# Tuning a minibinder against phosphopantetheine adenylyltransferase

The target is phosphopantetheine adenylyltransferase from Liquorilactobacillus: MKAVFPGSFDPVTNGHLDIIQRASKIFDQVIVLVMTNTSKQGLFSVAERQALLQETLTAYQNVTVKTAADHLTVQAVNQLQARIIIRGVRNVKDFDFEKDMAILNRKLDNKIETLFLPSSPEFSMISSSYIKEIAYFGGSLRKLVPASVEVALKKRLKINE

The starting design is a 90-residue minibinder: SREEAEANLEFLKRLLSQQGINRALYRLFKDKGDGAVVEVPHGDTSIRFELKDDGLTLSRRKGDAAAEATLIQDGDDDDAPVRPTFELLV

The two are predicted to dock like this:
Amino acid sequence: MKAVFPGSFDPVTNGHLDIIQRASKIFDQVIVLVMTNTSKQGLFSVAERQALLQETLTAYQNVTVKTAADHLTVQAVNQLQARIIIRGVRNVKDFDFEKDMAILNRKLDNKIETLFLPSSPEFSMISSSYIKEIAYFGGSLRKLVPASVEVALKKRLKINE
Amino acid sequence: SREEAEANLEFLKRLLSQQGINRALYRLFKDKGDGAVVEVPHGDTSIRFELKDDGLTLSRRKGDAAAEATLIQDGDDDDAPVRPTFELLV
């Protein structure tokens, strides 16, 4: 059974990796899908996000990285011939949002279901804004992101000082 | 209440800021035709999509507390940006 884990991954964090690792043990294939909105600029390009993911995920033989721009999640999932969306939830507010998104997505394509994985407690406080703030002030991101991502973040944000 | 309306606005902002969906939502409803309406009820909340006059309106409502976003494609090209505007309905 094939499952899709969509997200911005701008950049990938250890919270994302926790979900990917656990999903890789449940499903035959996991597609990590980089979703982008061409009307919104991210910190890293799509190519950079994909490269960081591929480097980080080399140990997982059943995990692949794909990209989609300006698609509804259900459209991209259908094009990948999958029926399962995986979402991680860190807290009650995330669950409320993701629940409503799952209901909307099923209304848009009734063949697609969403499965939720609760974030491990040590990752529940990881957000992209928190990661970027720590990197901006030169703090350690050990345990929050992969080492290659920490290097990339500090290089990108130091250049923009 | 105002707090509930602001929560509905935050939801719409979070929805339209994630997963690259503005142009895709706009095109999906454009393909359905002018006057297309989709409503997704869930408990005491709902999300309503309505395409009218080339604007796609998303409204999230909990009782009398509502918020709205409007998506308009900025140009005639299918690749033109789709930008949201937001409004709190009191």

The site is mostly helical. It includes the target's stretch from Lys93 to Leu108, the region from Asp70 to Gln75, and a loop around Asn37.

All structures and binding outcomes here are computed, not measured. Each mutant is compared with the reference, the best design so far, which at first is the starting design.

## The binder's helices and sheet

The pair L28A and V38I appears inconsequential for predicted binding. The changes trim a side chain in the binder's second helix and enlarge one in its first strand. Neither the reference nor the mutant settles into a reliable position on the target, so there are no trustworthy contacts to compare.

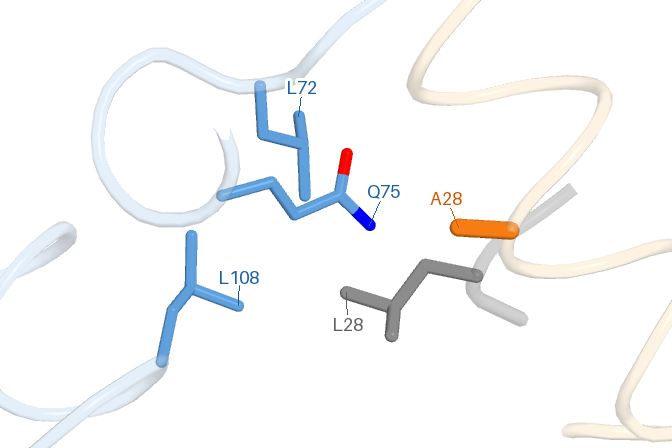
L28A near the target's Leu72, Gln75 and Leu108, with the old side chain gray, the new one orange and target residues blue. Here and below, any dashes link polar atoms that lie close in one sampled model; some don't hold up in repeat predictions, and the text doesn't count them.

When N22D and E39Y are introduced, the modelled complex is weaker. The second helix gains a negative charge, and the first strand trades one for an aromatic ring. With the binder's placement still uncertain, contacts cannot explain the decline.

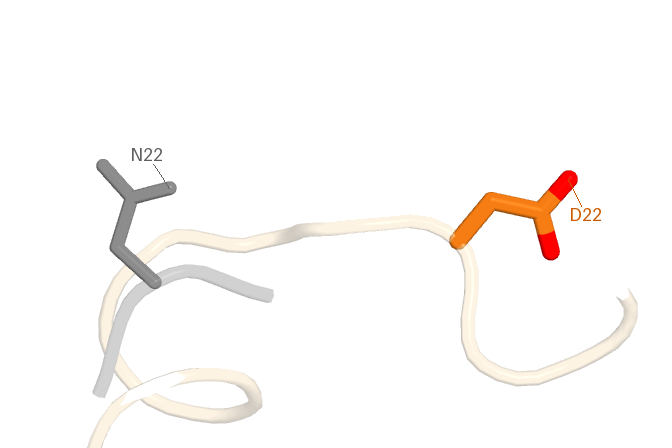
N22D, with the old binder laid onto the new pose and no target residue close enough to draw.

The H42D and R60Q mutant is predicted to engage the target less strongly than the reference. Both changes make the binder's sheet more negative, which might suit an acidic patch poorly, but no dependable arrangement emerges to check this.

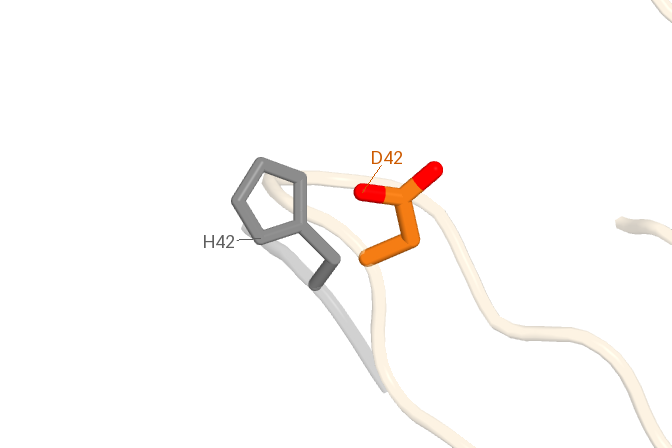
H42D, with the old binder laid onto the new pose and no target residue near enough to show.

Let's talk about G20L and A24Q. Together they hurt predicted binding. The binder loses a flexible loop glycine and gains bulk in its second helix, but how it docks remains unresolved, as does the cause.

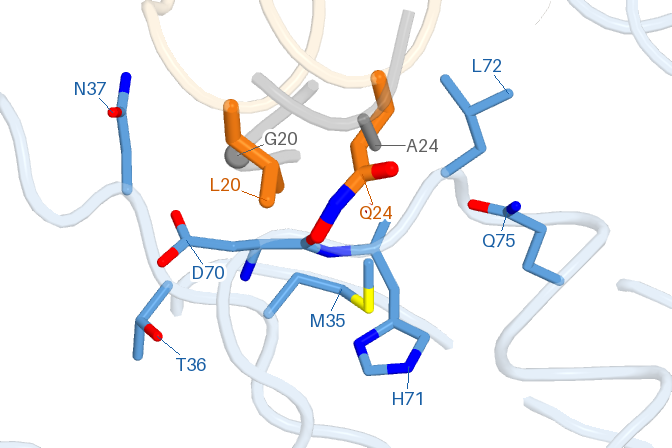
G20L and A24Q near the target's Met35 to Asn37, Asp70 to Leu72, and Gln75.

L16E appears to impair binding in the model. A charge replacing leucine could disturb the packing of the binder's first helix, though no reliable contacts support that guess.

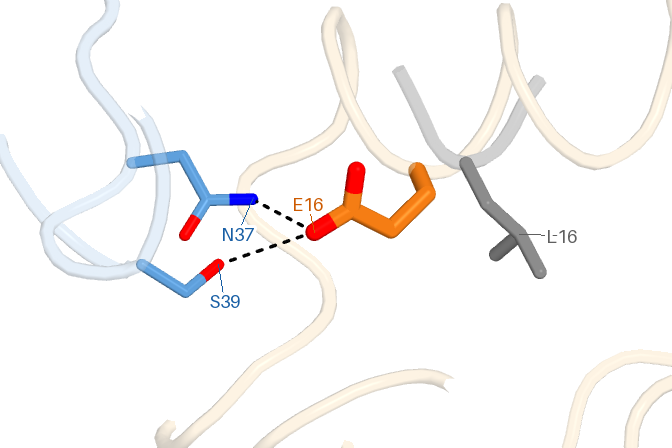
L16E near the target's Asn37 and Ser39.

The combination of N22V and F49Y appears detrimental to predicted binding. The second helix loses a polar group and the second strand gains a hydroxyl. The docking is again too uncertain to say why.

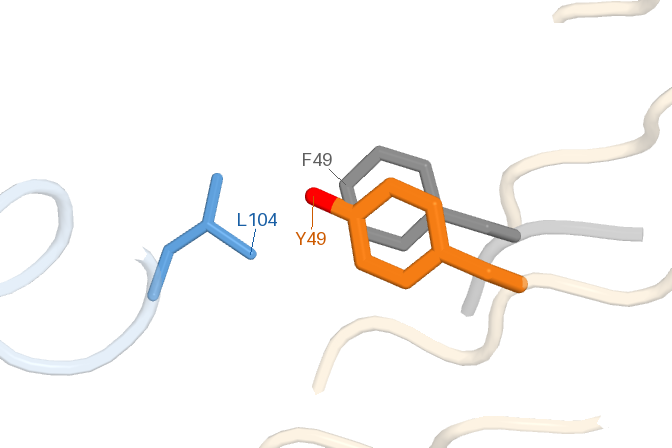
F49Y near the target's Leu104.

When Q19M and V38Q are introduced, the modelled complex is about as tight as before. The first helix becomes greasier and the first strand more polar, without fixing the binder in place. The starting design is still the reference.

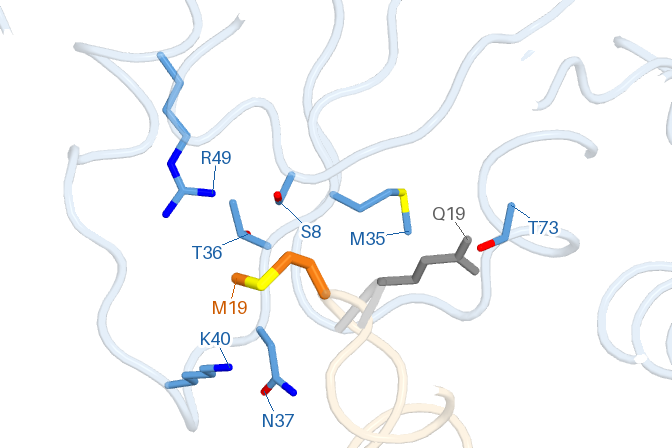
Q19M near the target's Met35, Thr36, Asn37 and Thr73.

The R23K and V38M mutant is predicted to engage the target far more strongly than the reference. The binder now takes up a defined position. Its Lys23, in the second helix, only grazes the target's Asp70, while its Met38, in the first strand, rests against the target's Lys107 and Leu108.

Methionine is long, flexible and nonpolar, so it may fit leucine and the hydrocarbon stem of lysine better than branched valine and isoleucine or polar glutamine do. Neither change is tested alone, however, so the credit belongs to the pair. Both carry forward in the new reference.

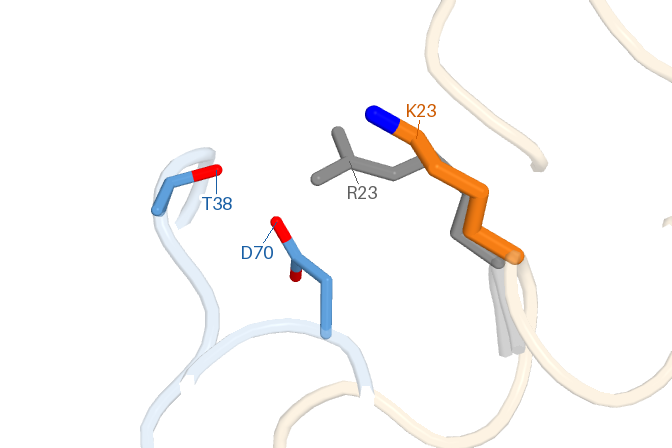
R23K near the target's Thr38 and Asp70.

## Around the target's Asp100 and Leu72

Let's talk about F11Y. It hurts predicted binding. In the binder's first helix, Phe11 lies against the target's Phe97 and Asp100. Tyrosine keeps that packing and adds a hydrogen bond to Asp100, while the backbone of the binder's Ser17 gains hydrogen bonding with the target's Thr38.

However, the binder's Arg14 loses its salt bridge to the target's Asp94, and the binder's Gln19 loses its hydrogen bond to the backbone of the target's Asn37. These losses may outweigh the gains, so judge a new bond alongside what shifts around it. Phe11 stays.

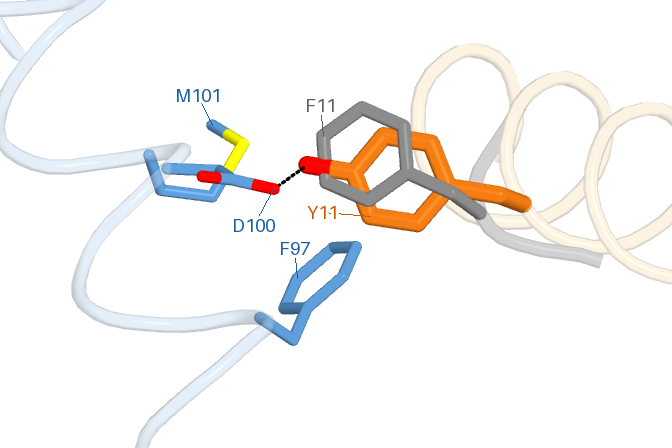
F11Y beside the target's Phe97, Asp100 and Met101.

A24I appears to impair predicted binding severely. The binder's Ala24 nestles against the target's His71 and Leu72, and with isoleucine the binder no longer docks reliably. The likely reason is that a bulky, branched side chain cannot fit where the second helix approaches the target so closely.

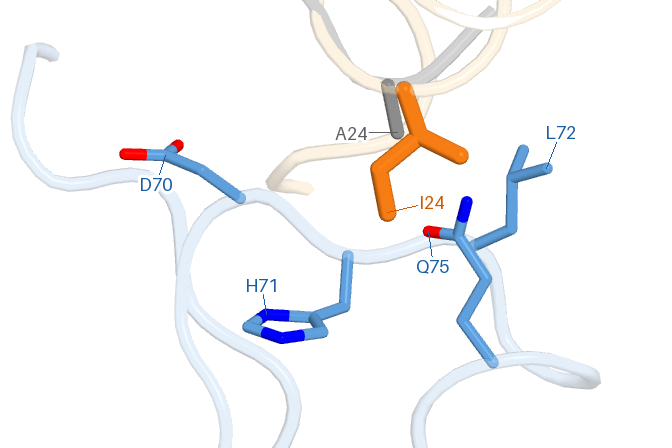
A24I laid onto the earlier design's pose, beside the target's Asp70, His71, Leu72 and Gln75.

H42Y appears beneficial to predicted binding. In the binder's first strand, His42 hydrogen-bonds to the target's Asp100 and touches its Ile103. Tyrosine lies against both and hydrogen-bonds to the backbone of Asp100. Elsewhere, the target's Ser39 gains a hydrogen bond from the binder's Lys23 and contact with the binder's Pro81.

The larger ring probably covers more surface while still offering a polar tip. Because this change comes alone, it earns the credit, and Tyr42 joins the reference.

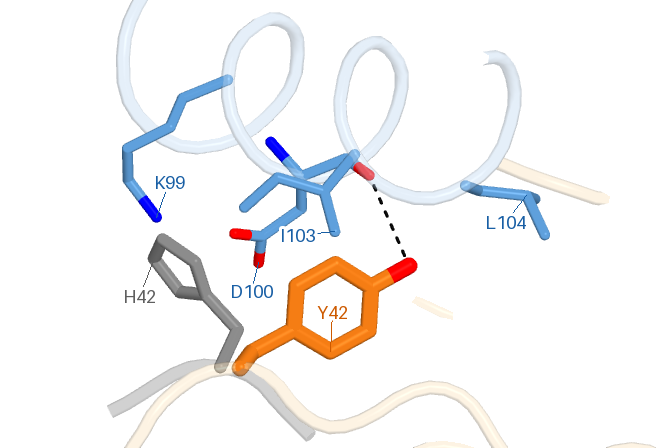
H42Y beside the target's Lys99, Asp100, Ile103 and Leu104.

When A24Q and Y42L are introduced, the modelled complex is weaker. The binder's Gln24 keeps contact with the target's Leu72 and hydrogen-bonds to Gln75, but leaves His71. The binder's Leu42 still touches the target's Asp100 and Ile103, but has no hydroxyl for the backbone hydrogen bond.

The binder's Gln19 also parts from the target's Met35 and Thr36. New contact between binder Leu15 and target Leu104, and relief of a like-charge approach between binder Arg14 and target Arg90, evidently do not compensate. Either change could be responsible, and neither is kept.

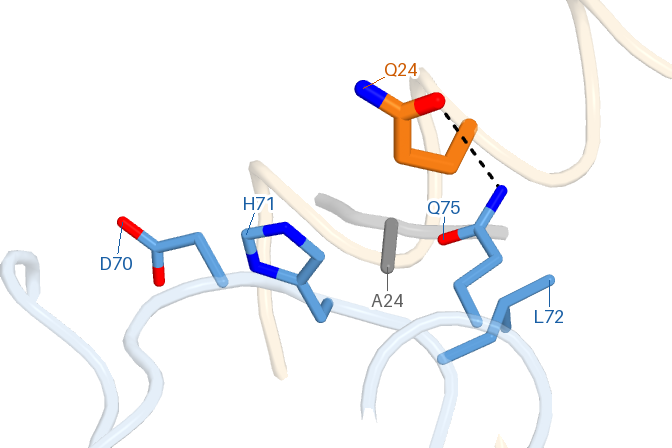
A24Q beside the target's Asp70, His71, Leu72 and Gln75.

## The binder's first helix and adjoining loop

The R14N and A24M mutant is predicted to engage the target far less strongly than the reference, and its placement becomes uncertain. The binder's Arg14, though close to the target's like-charged Arg90, forms a salt bridge with Asp94 and leans on Phe97. Short, neutral asparagine cannot make that bridge, and methionine may crowd the space Ala24 occupies. Their separate costs are unknown.

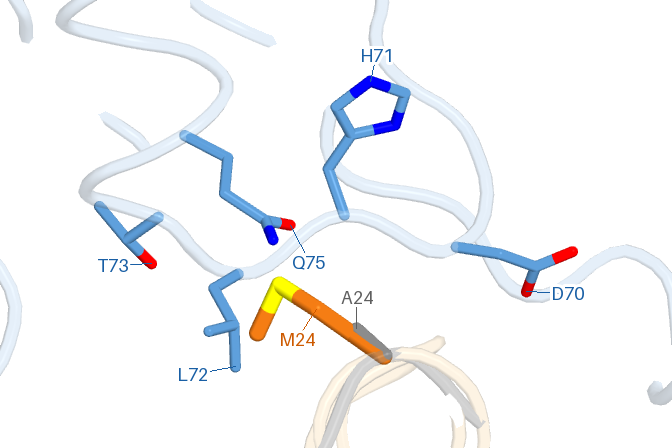
A24M laid onto the earlier design's pose, beside the target's Asp70 to Thr73 and Gln75.

Let's talk about L15F and G55R. They greatly hurt predicted binding, and the binder docks differently. Its Leu15 sits against the target's Met101, whereas Phe15 meets Lys107 and Leu108. Binder position 55, in the third strand, has no consistent target contact in either design. The ring may be too large for the original fit, although the arginine could also alter the binder's fold.

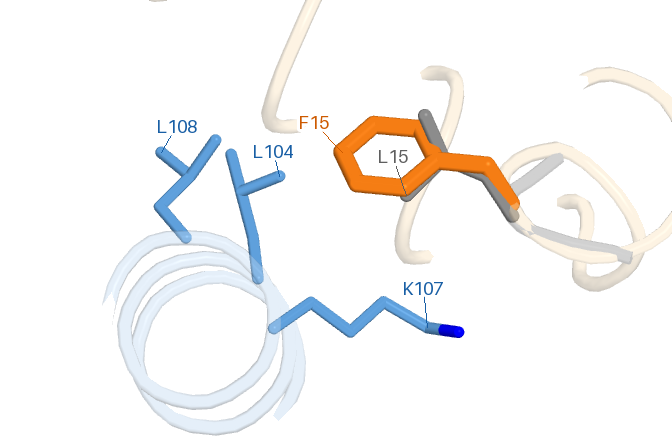
L15F near the target's Leu104, Lys107 and Leu108, with the old binder laid onto the new pose.

Together, I21S and S59I appear to improve predicted binding. In the loop between the binder's helices, Ile21 only brushes the target's Leu72. Ser21 lies against the target's Asp70 and His71, forming a backbone-to-backbone hydrogen bond with the latter. Binder position 59, in the third strand, makes no lasting target contact before or after.

The binder shifts, and its Gln19 leaves the target's Met35 to Asn37 for backbone hydrogen bonding with Thr73. The binder's Leu15 also reaches the target's Leu104. A smaller loop residue may let the backbones approach, but Ile59 could contribute through the binder's own structure. Both changes are kept.

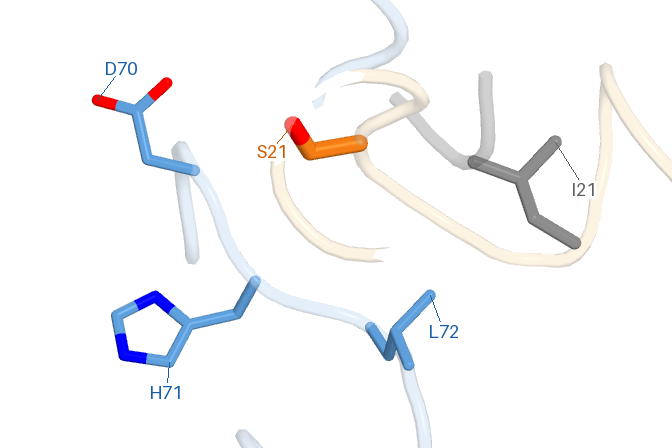
I21S beside the target's Asp70, His71 and Leu72.

## What this target wants

The best design carries I21S, R23K, V38M, H42Y and S59I. It has a well-defined modelled interface and is predicted to bind far better than the start.

Its sequence is: SREEAEANLEFLKRLLSQQGSNKALYRLFKDKGDGAVMEVPYGDTSIRFELKDDGLTLIRRKGDAAAEATLIQDGDDDDAPVRPTFELLV

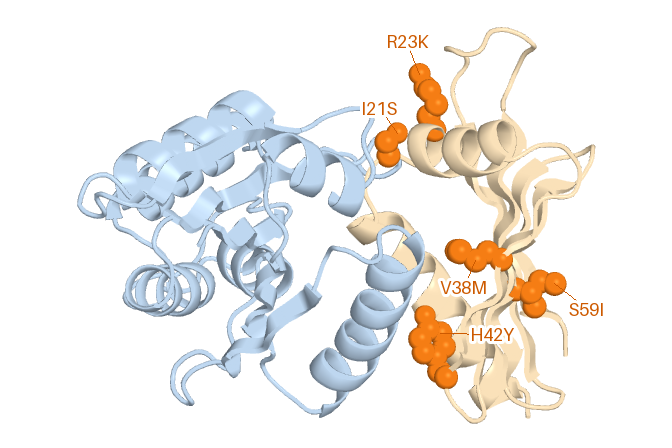
The final complex, with the target pale blue, the binder pale orange and side chains that differ from the start as orange spheres.

The predictions favor nonpolar cover along the target's helix. The binder's Phe11 meets Phe97, its Leu15 meets Met101 and Leu104, and its Phe49 also meets Leu104. The binder's Met38 lies against Lys107 and Leu108, with its Val40 beside Lys107.

They also favor polar partners for that helix. The binder's Arg14 and Arg60 pair with the target's Asp94 and Asp100, and its Gln18 and Gln19 hydrogen-bond to Glu98 and Asn105. At binder position 42, tyrosine supplies both packing and a bond to the target's backbone.

Against the target's Asp70 to Thr73, the predictions favor a close approach, with small Ser21 and Ala24 on the binder, its Leu25 against Leu72, and backbone hydrogen bonds from its residues 18, 19 and 21.

They disfavor isoleucine at binder position 24, tyrosine at 11 and glutamate at 16. With less certainty, since these changes come in pairs, they also argue against other large residues at 24, a ring at 15, and giving up Arg14, Tyr42 or Arg60.